Designing a nanobody against a DUF2442 domain-containing protein

Our target is a DUF2442 domain-containing protein from Hyphomicrobiales.

Here is the target sequence: MTSLEFETEEMRPVKAWCTKGEVHVTLADGRTISAPLWWYPFLSGLDEDGLNDIELMYEGIWWSQADEGISVKSMFLGQKMPGAKEPERAA

And here is the starting nanobody, numbered sequentially along its chain: EVQLVESGGGLVQPGGSLTLSCAASGSTFSIYTMAWYRQAPGKKRELVAGIDTDGSTFYMDSVKGRFTISRDNAKNSVYLQMNSLRAEDTAVYYCAAEILRNPVRLRKYWGQGTLVTVSS

Folding the sequences together gives this model.
Amino acid sequence: MTSLEFETEEMRPVKAWCTKGEVHVTLADGRTISAPLWWYPFLSGLDEDGLNDIELMYEGIWWSQADEGISVKSMFLGQKMPGAKEPERAA
Amino acid sequence: EVQLVESGGGLVQPGGSLTLSCAASGSTFSIYTMAWYRQAPGKKRELVAGIDTDGSTFYMDSVKGRFTISRDNAKNSVYLQMNSLRAEDTAVYYCAAEILRNPVRLRKYWGQGTLVTVSS
């Protein structure tokens, strides 16, 4: 909560895309951060077009076809969805 | 679950002003981060302004100094004061409520939108 307030503008997403099993987000301060897609099990049903259909939100990014989203702060802090399991074939 | 209803859109001349309102109903309004987004024809919806639960605000660069977001938790409402309007501000404006269900999962709720037309 506290760190989000001090970093909201710097952590605001300005670009997001998926490639090679990862999601990438460029922040307003110019940094790009990435996370493996397996961190977010709700994405498992999307094809490449759905994975790249991302809306930029105030605190994160949103996948319209999944009706789900993630916070940018959690990507920065290395936090995966509860229940996420690394798939052996994706590694 | 929160439901959002926008109002205050309309036709305005360049240089004019409008105030958009967004009334929330349902559960606890004060725990949501509130934001205004807009979508111009043929463009993706974009964040315009946001206001966090502690009152901290954000504005996109093109509206800084012209738009002011505010919230009134007692009235379950968020407002967007738009001054010095320009033709490029023409869009459907959407109110949104955003919340983290856990540190990772973002949830959002949208209003129906209100049209702002700035004639040039």

All the structures and outcomes that follow are computed predictions about the interface, not measurements.

The first candidate changes the nanobody's F to I at position 58, in CDR2, and L to M at position 106, in CDR3. F58 rests against target E9, R12 and Y58, while L106 meets target M57, G60, G69 and I70. Against the target, this form is predicted to perform better than the starting design. I58 lets go of target E9; M106 keeps a backbone hydrogen bond with target G69 and trades G60 for E59 and S71. Flexible methionine may fit better, though either substitution could be responsible. Both carry forward into the running best.

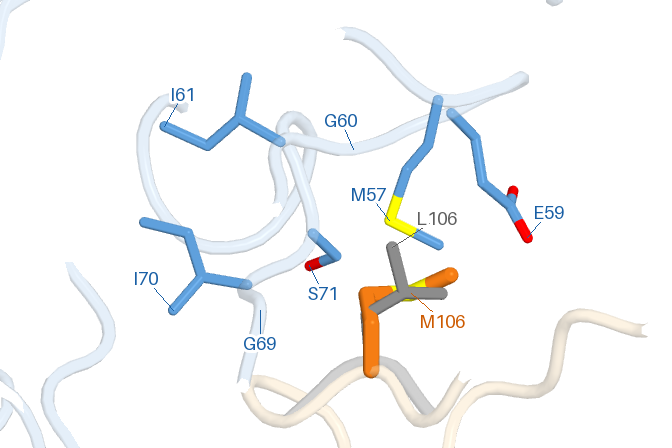
L to M at position 106 near target M57, E59, G69 and I70, with the old side chain gray, the new one orange and target residues blue. Here and below, any dashes link polar atoms that lie close in one sampled model; the text follows the consensus of the predictions, so the two can differ.

Next come two CDR3 substitutions, E to Q at position 98 and V to L at position 104. E98 touches target M57 and hydrogen-bonds to the Y58 backbone; V104 sits among target Y40, I70, S74, Q79 and M81. I'd call this pair a heavy loser for predicted binding. The nanobody can no longer be placed reliably, so there are no contacts to explain why.

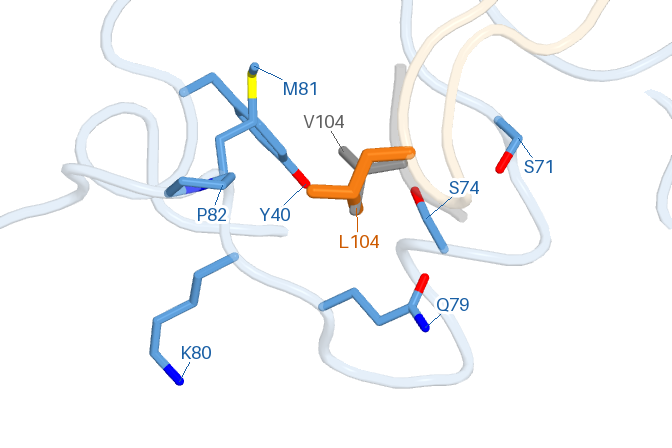
V to L at position 104, with target Y40, S74, Q79 and M81.

Consider I to L at position 51, in CDR2, with L to K at position 100, in CDR3. The old residues only graze target Y58 and S71, respectively. Relative to the running best, predicted affinity is lowered. L51 still grazes target Y58 and K100 settles against target S71, so the contacts leave the loss unexplained.

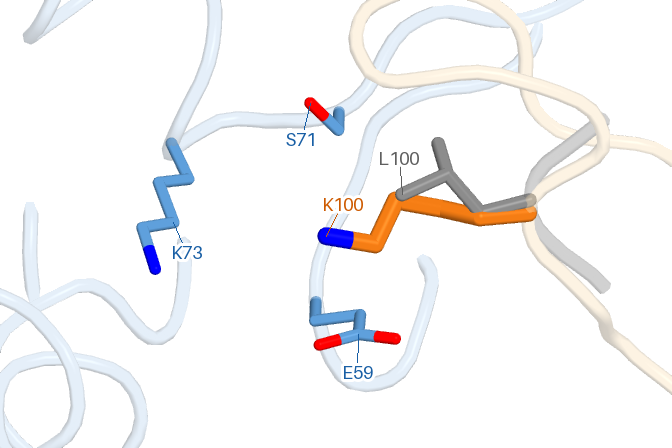
L to K at position 100, with target E59, S71 and K73.

Now take K to V at position 108, in CDR3. The lysine forms a salt bridge with target E55 and lies against M57 and W62. What happens to modelled binding is that it goes up. Valine gives up the salt bridge but keeps both hydrophobic neighbours, suggesting that a compact nonpolar group suits this patch better than a long charged one. We keep V108.

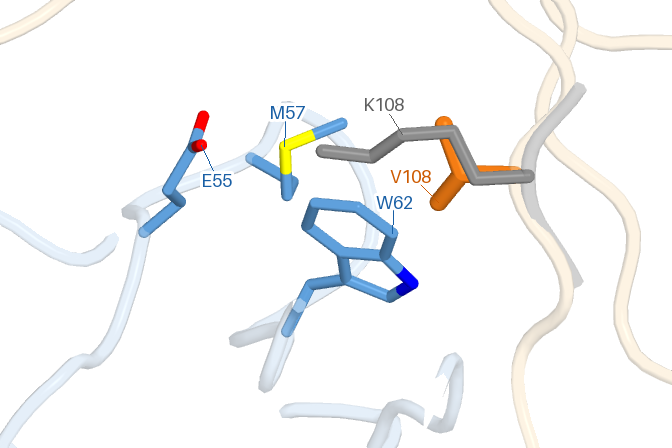
K to V at position 108, with target E55, M57 and W62.

The next candidate combines T to N at position 33, in CDR1, with E to V at position 98. Both old residues touch target Y58 and E59 and hydrogen-bond there, and E98 also meets target M57. This form is predicted to outperform the running best. N33 retains a hydrogen bond to target E59, adds one to the L4 backbone, and touches L4 and F6. Binder D52 and T53 gain bonds to that same stretch of target backbone, while V98 simply rests on target E59. The gain could come from engaging the target's N terminus, from removing an acid beside its E59, or both. The pair carries forward.

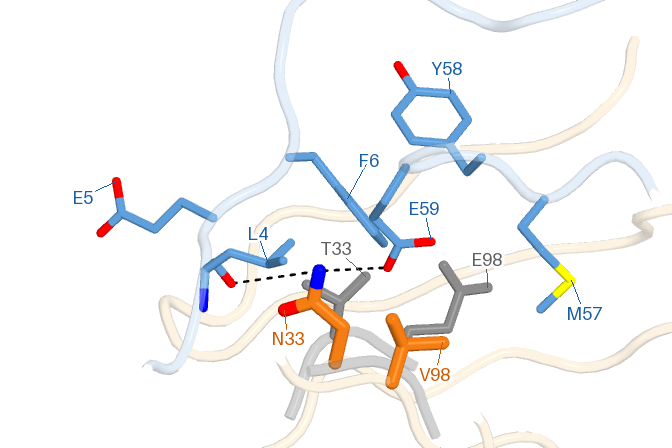
T to N at position 33 and E to V at position 98, with target L4, F6, Y58 and E59.

Now we try D to N at position 52, in CDR2, and N to T at position 102, in CDR3. D52 touches target E5 and F6 and hydrogen-bonds to the F6 backbone; N102 only brushes target T2, M81 and P82. I'd call this a loser for computed binding. Neither new residue holds a lasting contact, and binder N33 and T53 lose contacts with the target's N terminus. I suspect position 52, though it isn't isolated.

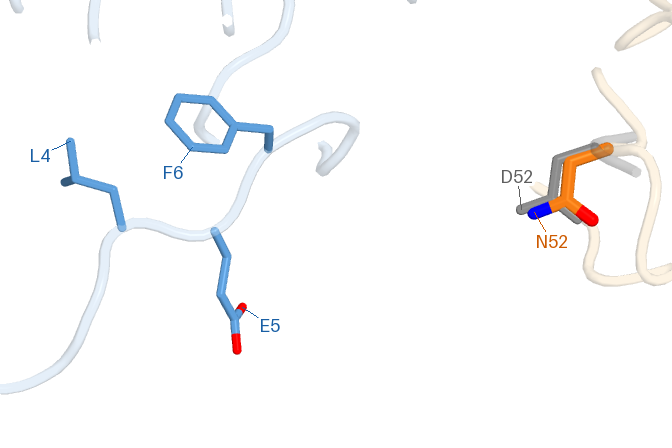
D to N at position 52, with target L4, E5 and F6.

Consider D to N at position 52 again, now with I to T at position 58. D52 bonds to target F6, and I58 lies against target F6 and Y58. Expected affinity falls below that of the running best. N52 makes only glancing contacts, T58 keeps just target Y58, and the same N-terminal contacts disappear. A looser hold on that segment is the likely cause.

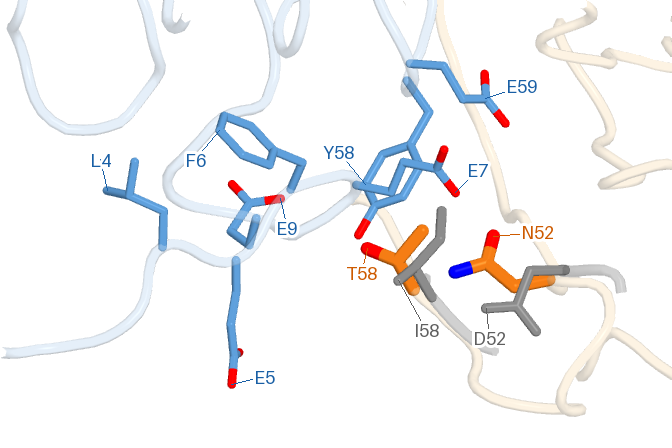
D to N at position 52 and I to T at position 58, with target L4, E5, F6 and Y58.

In CDR3, we change R to F at position 105 and V to G at position 108. R105 touches target F42 and M81 and forms a salt bridge with E68; V108 covers target M57 and W62. What happens to predicted binding is that it goes down sharply. F105 keeps the neighbours without the salt bridge, and G108 scarcely reaches target W62. Lost charge pairing and lost packing may both contribute.

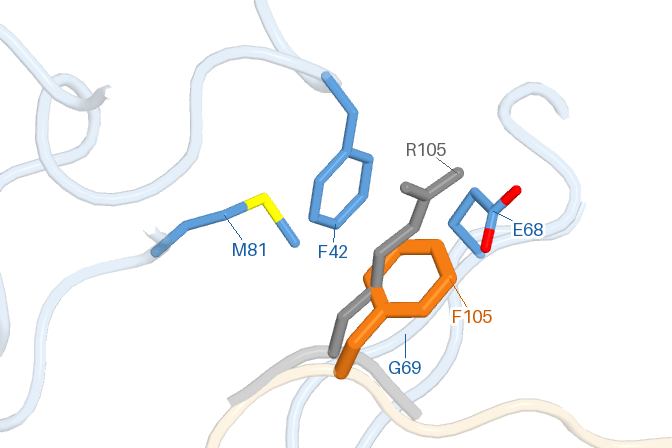
R to F at position 105, with target F42, E68 and M81.

Here is a single substitution, M to Q at position 106. In the running best, methionine nestles among target M57, E59, G60, I61, G69 and I70. Against the target, the glutamine form is predicted to perform far worse. It keeps the backbone bond with target G69 and adds a hydrogen bond to the I70 backbone, but loses M57, E59, G60 and I61. Apparently a polar bond cannot replace that packing.

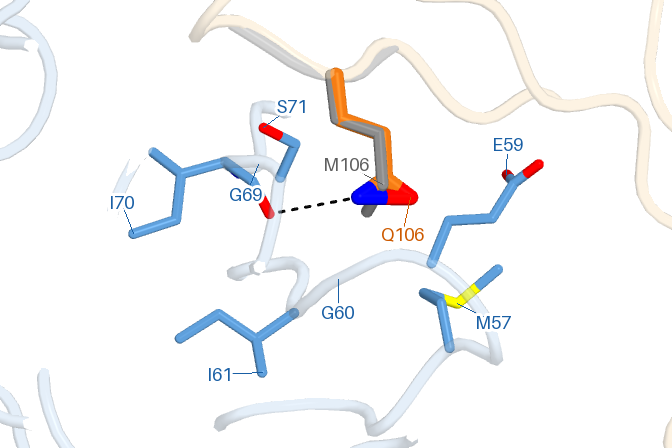
M to Q at position 106, with target M57, I61, G69 and I70.

Next we pair N to I at position 33 with D to N at position 52. N33 hydrogen-bonds to target L4 and E59, and D52 to target F6. I'd call this candidate a loser for modelled binding. Both replacements merely skim the target, and binder T53 loses its bond to target L4. Isoleucine's side chain cannot hydrogen-bond, which plausibly helps undo the network.

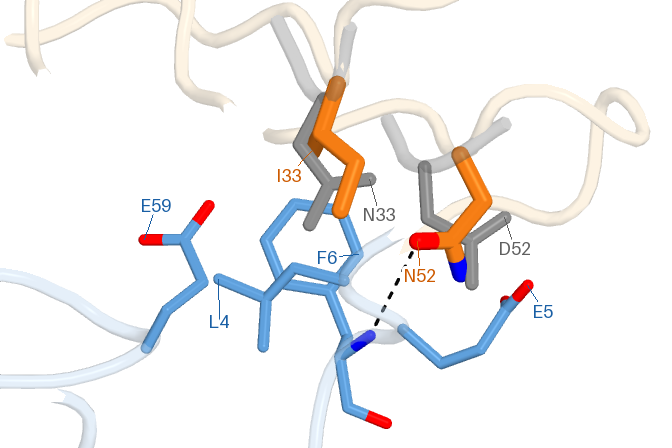
N to I at position 33 and D to N at position 52, with target L4, F6 and E59.

Consider M to T at position 106, where methionine spans the target strands carrying M57, I61 and I70. Relative to the running best, computed affinity is greatly lowered. Threonine hydrogen-bonds to the target's G69 backbone, but the packing is gone, as are CDR2's bonds to the target's N terminus. It is probably too short and too polar here.

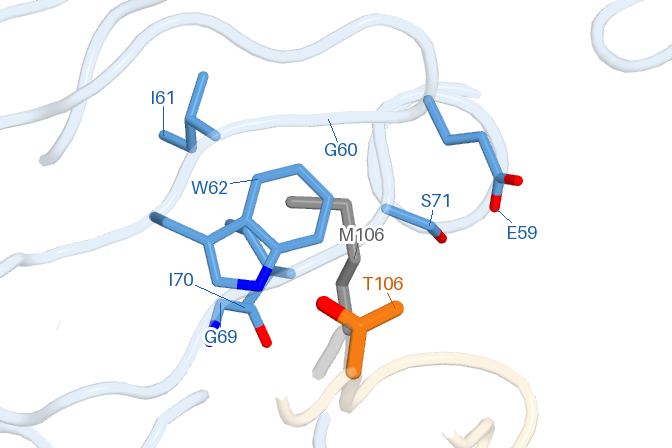
M to T at position 106, with target G60, I61, G69 and I70.

Along the same loop, we change P to L at position 103 and V to D at position 104. Both old residues bond through their backbones to target S71, and V104 touches target Y40, S74, Q79, K80 and M81. Predicted binding goes down. The bonds to target S71 vanish, L103 just brushes target Q79, and D104 retains only target S74. Losing proline may loosen the loop, and aspartate is probably costly to bury.

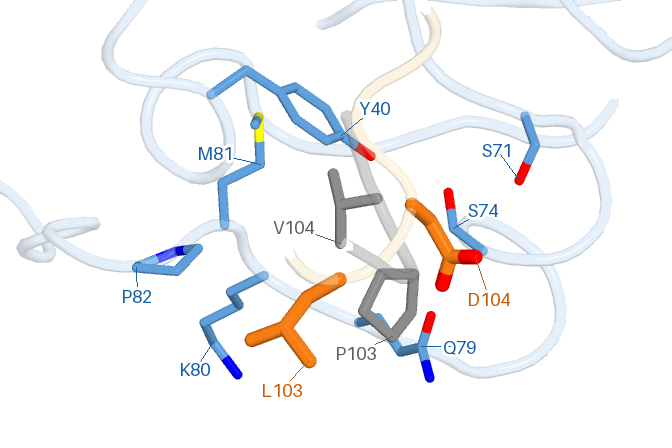
P to L at position 103 and V to D at position 104, with target Y40, S71, S74 and M81.

Another candidate joins N to Y at position 102 with V to L at position 108. N102 hardly meets the target, while V108 sits on target M57 and W62. This form is expected to perform far worse than the running best. Y102 finds no stable partner and L108 keeps valine's neighbours, but binder Y37 and P103 lose hydrogen bonds to target Y58 and S71, respectively. Extra bulk at either position may shift the fit.

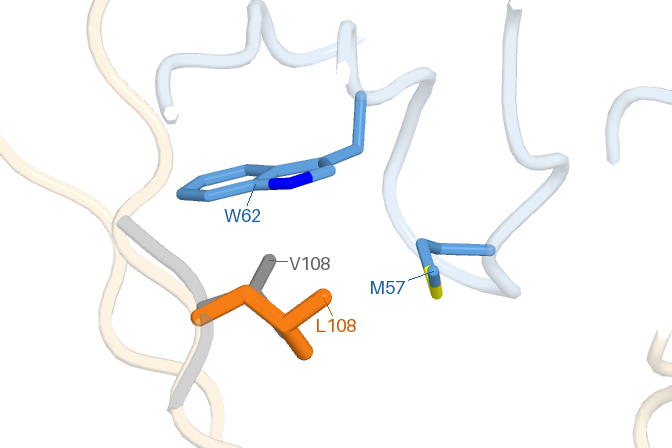
V to L at position 108, with target M57 and W62.

What about N to Q at position 102 alone, where asparagine brushes target T2, M81 and P82? I'd call it neutral for predicted binding. Glutamine makes no persistent contact, consistent with a conservative change at the interface's edge. N102 stays.

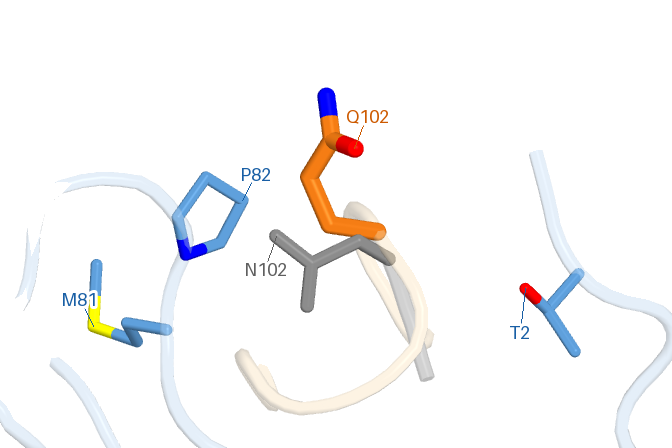
N to Q at position 102, with target T2, M81 and P82.

Consider I to V at position 58 with M to K at position 106. I58 touches target F6 and Y58, and M106 fills the site around target M57, I61 and I70. Modelled affinity is lowered a great deal, and no dependable binding arrangement emerges. Burying lysine's charge is a plausible cause, but I have no contacts to confirm it.

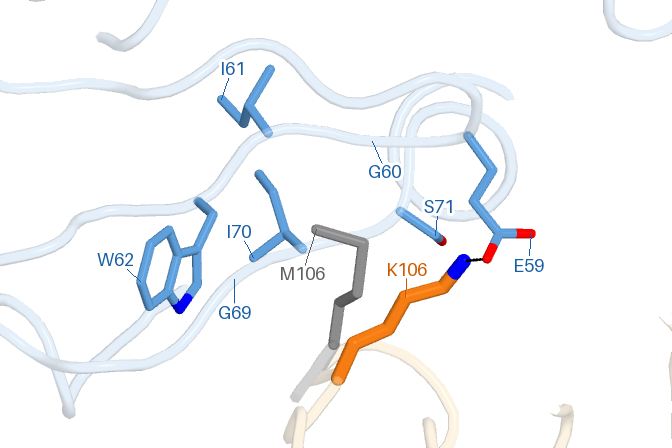
M to K at position 106, with target E59, I61, G69 and I70.

Now take M to S at position 106 and R to S at position 107. M106 lies across the target's strands, while its CDR3 neighbour R107 holds target D67 by a salt bridge and a hydrogen bond. What happens to expected binding is that it drops steeply. S106 keeps only hydrogen bonds to target G69, and S107 loses target D67. The serines seem too small to supply the packing, and they offer no charge.

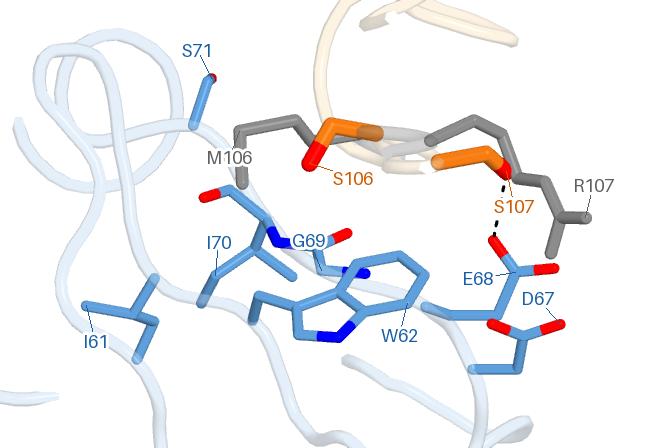
M to S at position 106 and R to S at position 107, with target I61, D67, G69 and I70.

Over in CDR1, we try I to F at position 31, where isoleucine has no consistent target contact. The phenylalanine form is predicted to perform on a par with the running best. Its ring only grazes target M1, probably too lightly to matter, and I31 stays.

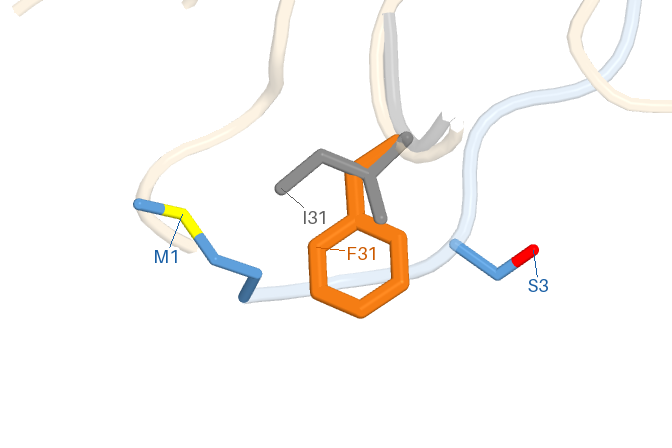
I to F at position 31, with target M1 and S3.

The best design overall therefore carries N33, I58, V98, M106 and V108. Its interface is confidently modelled, and it is predicted to bind far better than the starting nanobody.

Here is its sequence: EVQLVESGGGLVQPGGSLTLSCAASGSTFSIYNMAWYRQAPGKKRELVAGIDTDGSTIYMDSVKGRFTISRDNAKNSVYLQMNSLRAEDTAVYYCAAVILRNPVRMRVYWGQGTLVTVSS

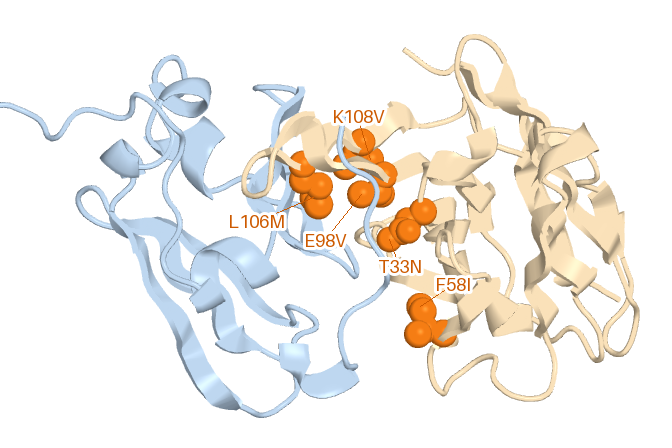
The whole final complex, with the target pale blue, the binder pale orange and side chains that differ from the start as orange spheres.

So what does this target want? The predictions favor a CDR3 that pairs its backbone with target G69 and S71 and supplies well-fitted nonpolar side chains. The clearest case is binder position 106, where long, hydrophobic methionine far outperforms glutamine or threonine. At binder position 108, they favor compact valine against target M57 and W62.

The remaining preferences come from paired substitutions, so they are less certain. The predictions favor keeping binder P103 and V104, and keeping R105 and R107 opposite the target's acidic E68 and D67. They also favor binder N33 and D52 hydrogen-bonding to the target's N-terminal backbone, alongside nonpolar I58 and V98. They argue against polar or charged residues at binder positions 104 and 106, glycine or leucine at 108, and asparagine at 52, and they show no gain from the substitutions tried at the peripheral positions 31 and 102.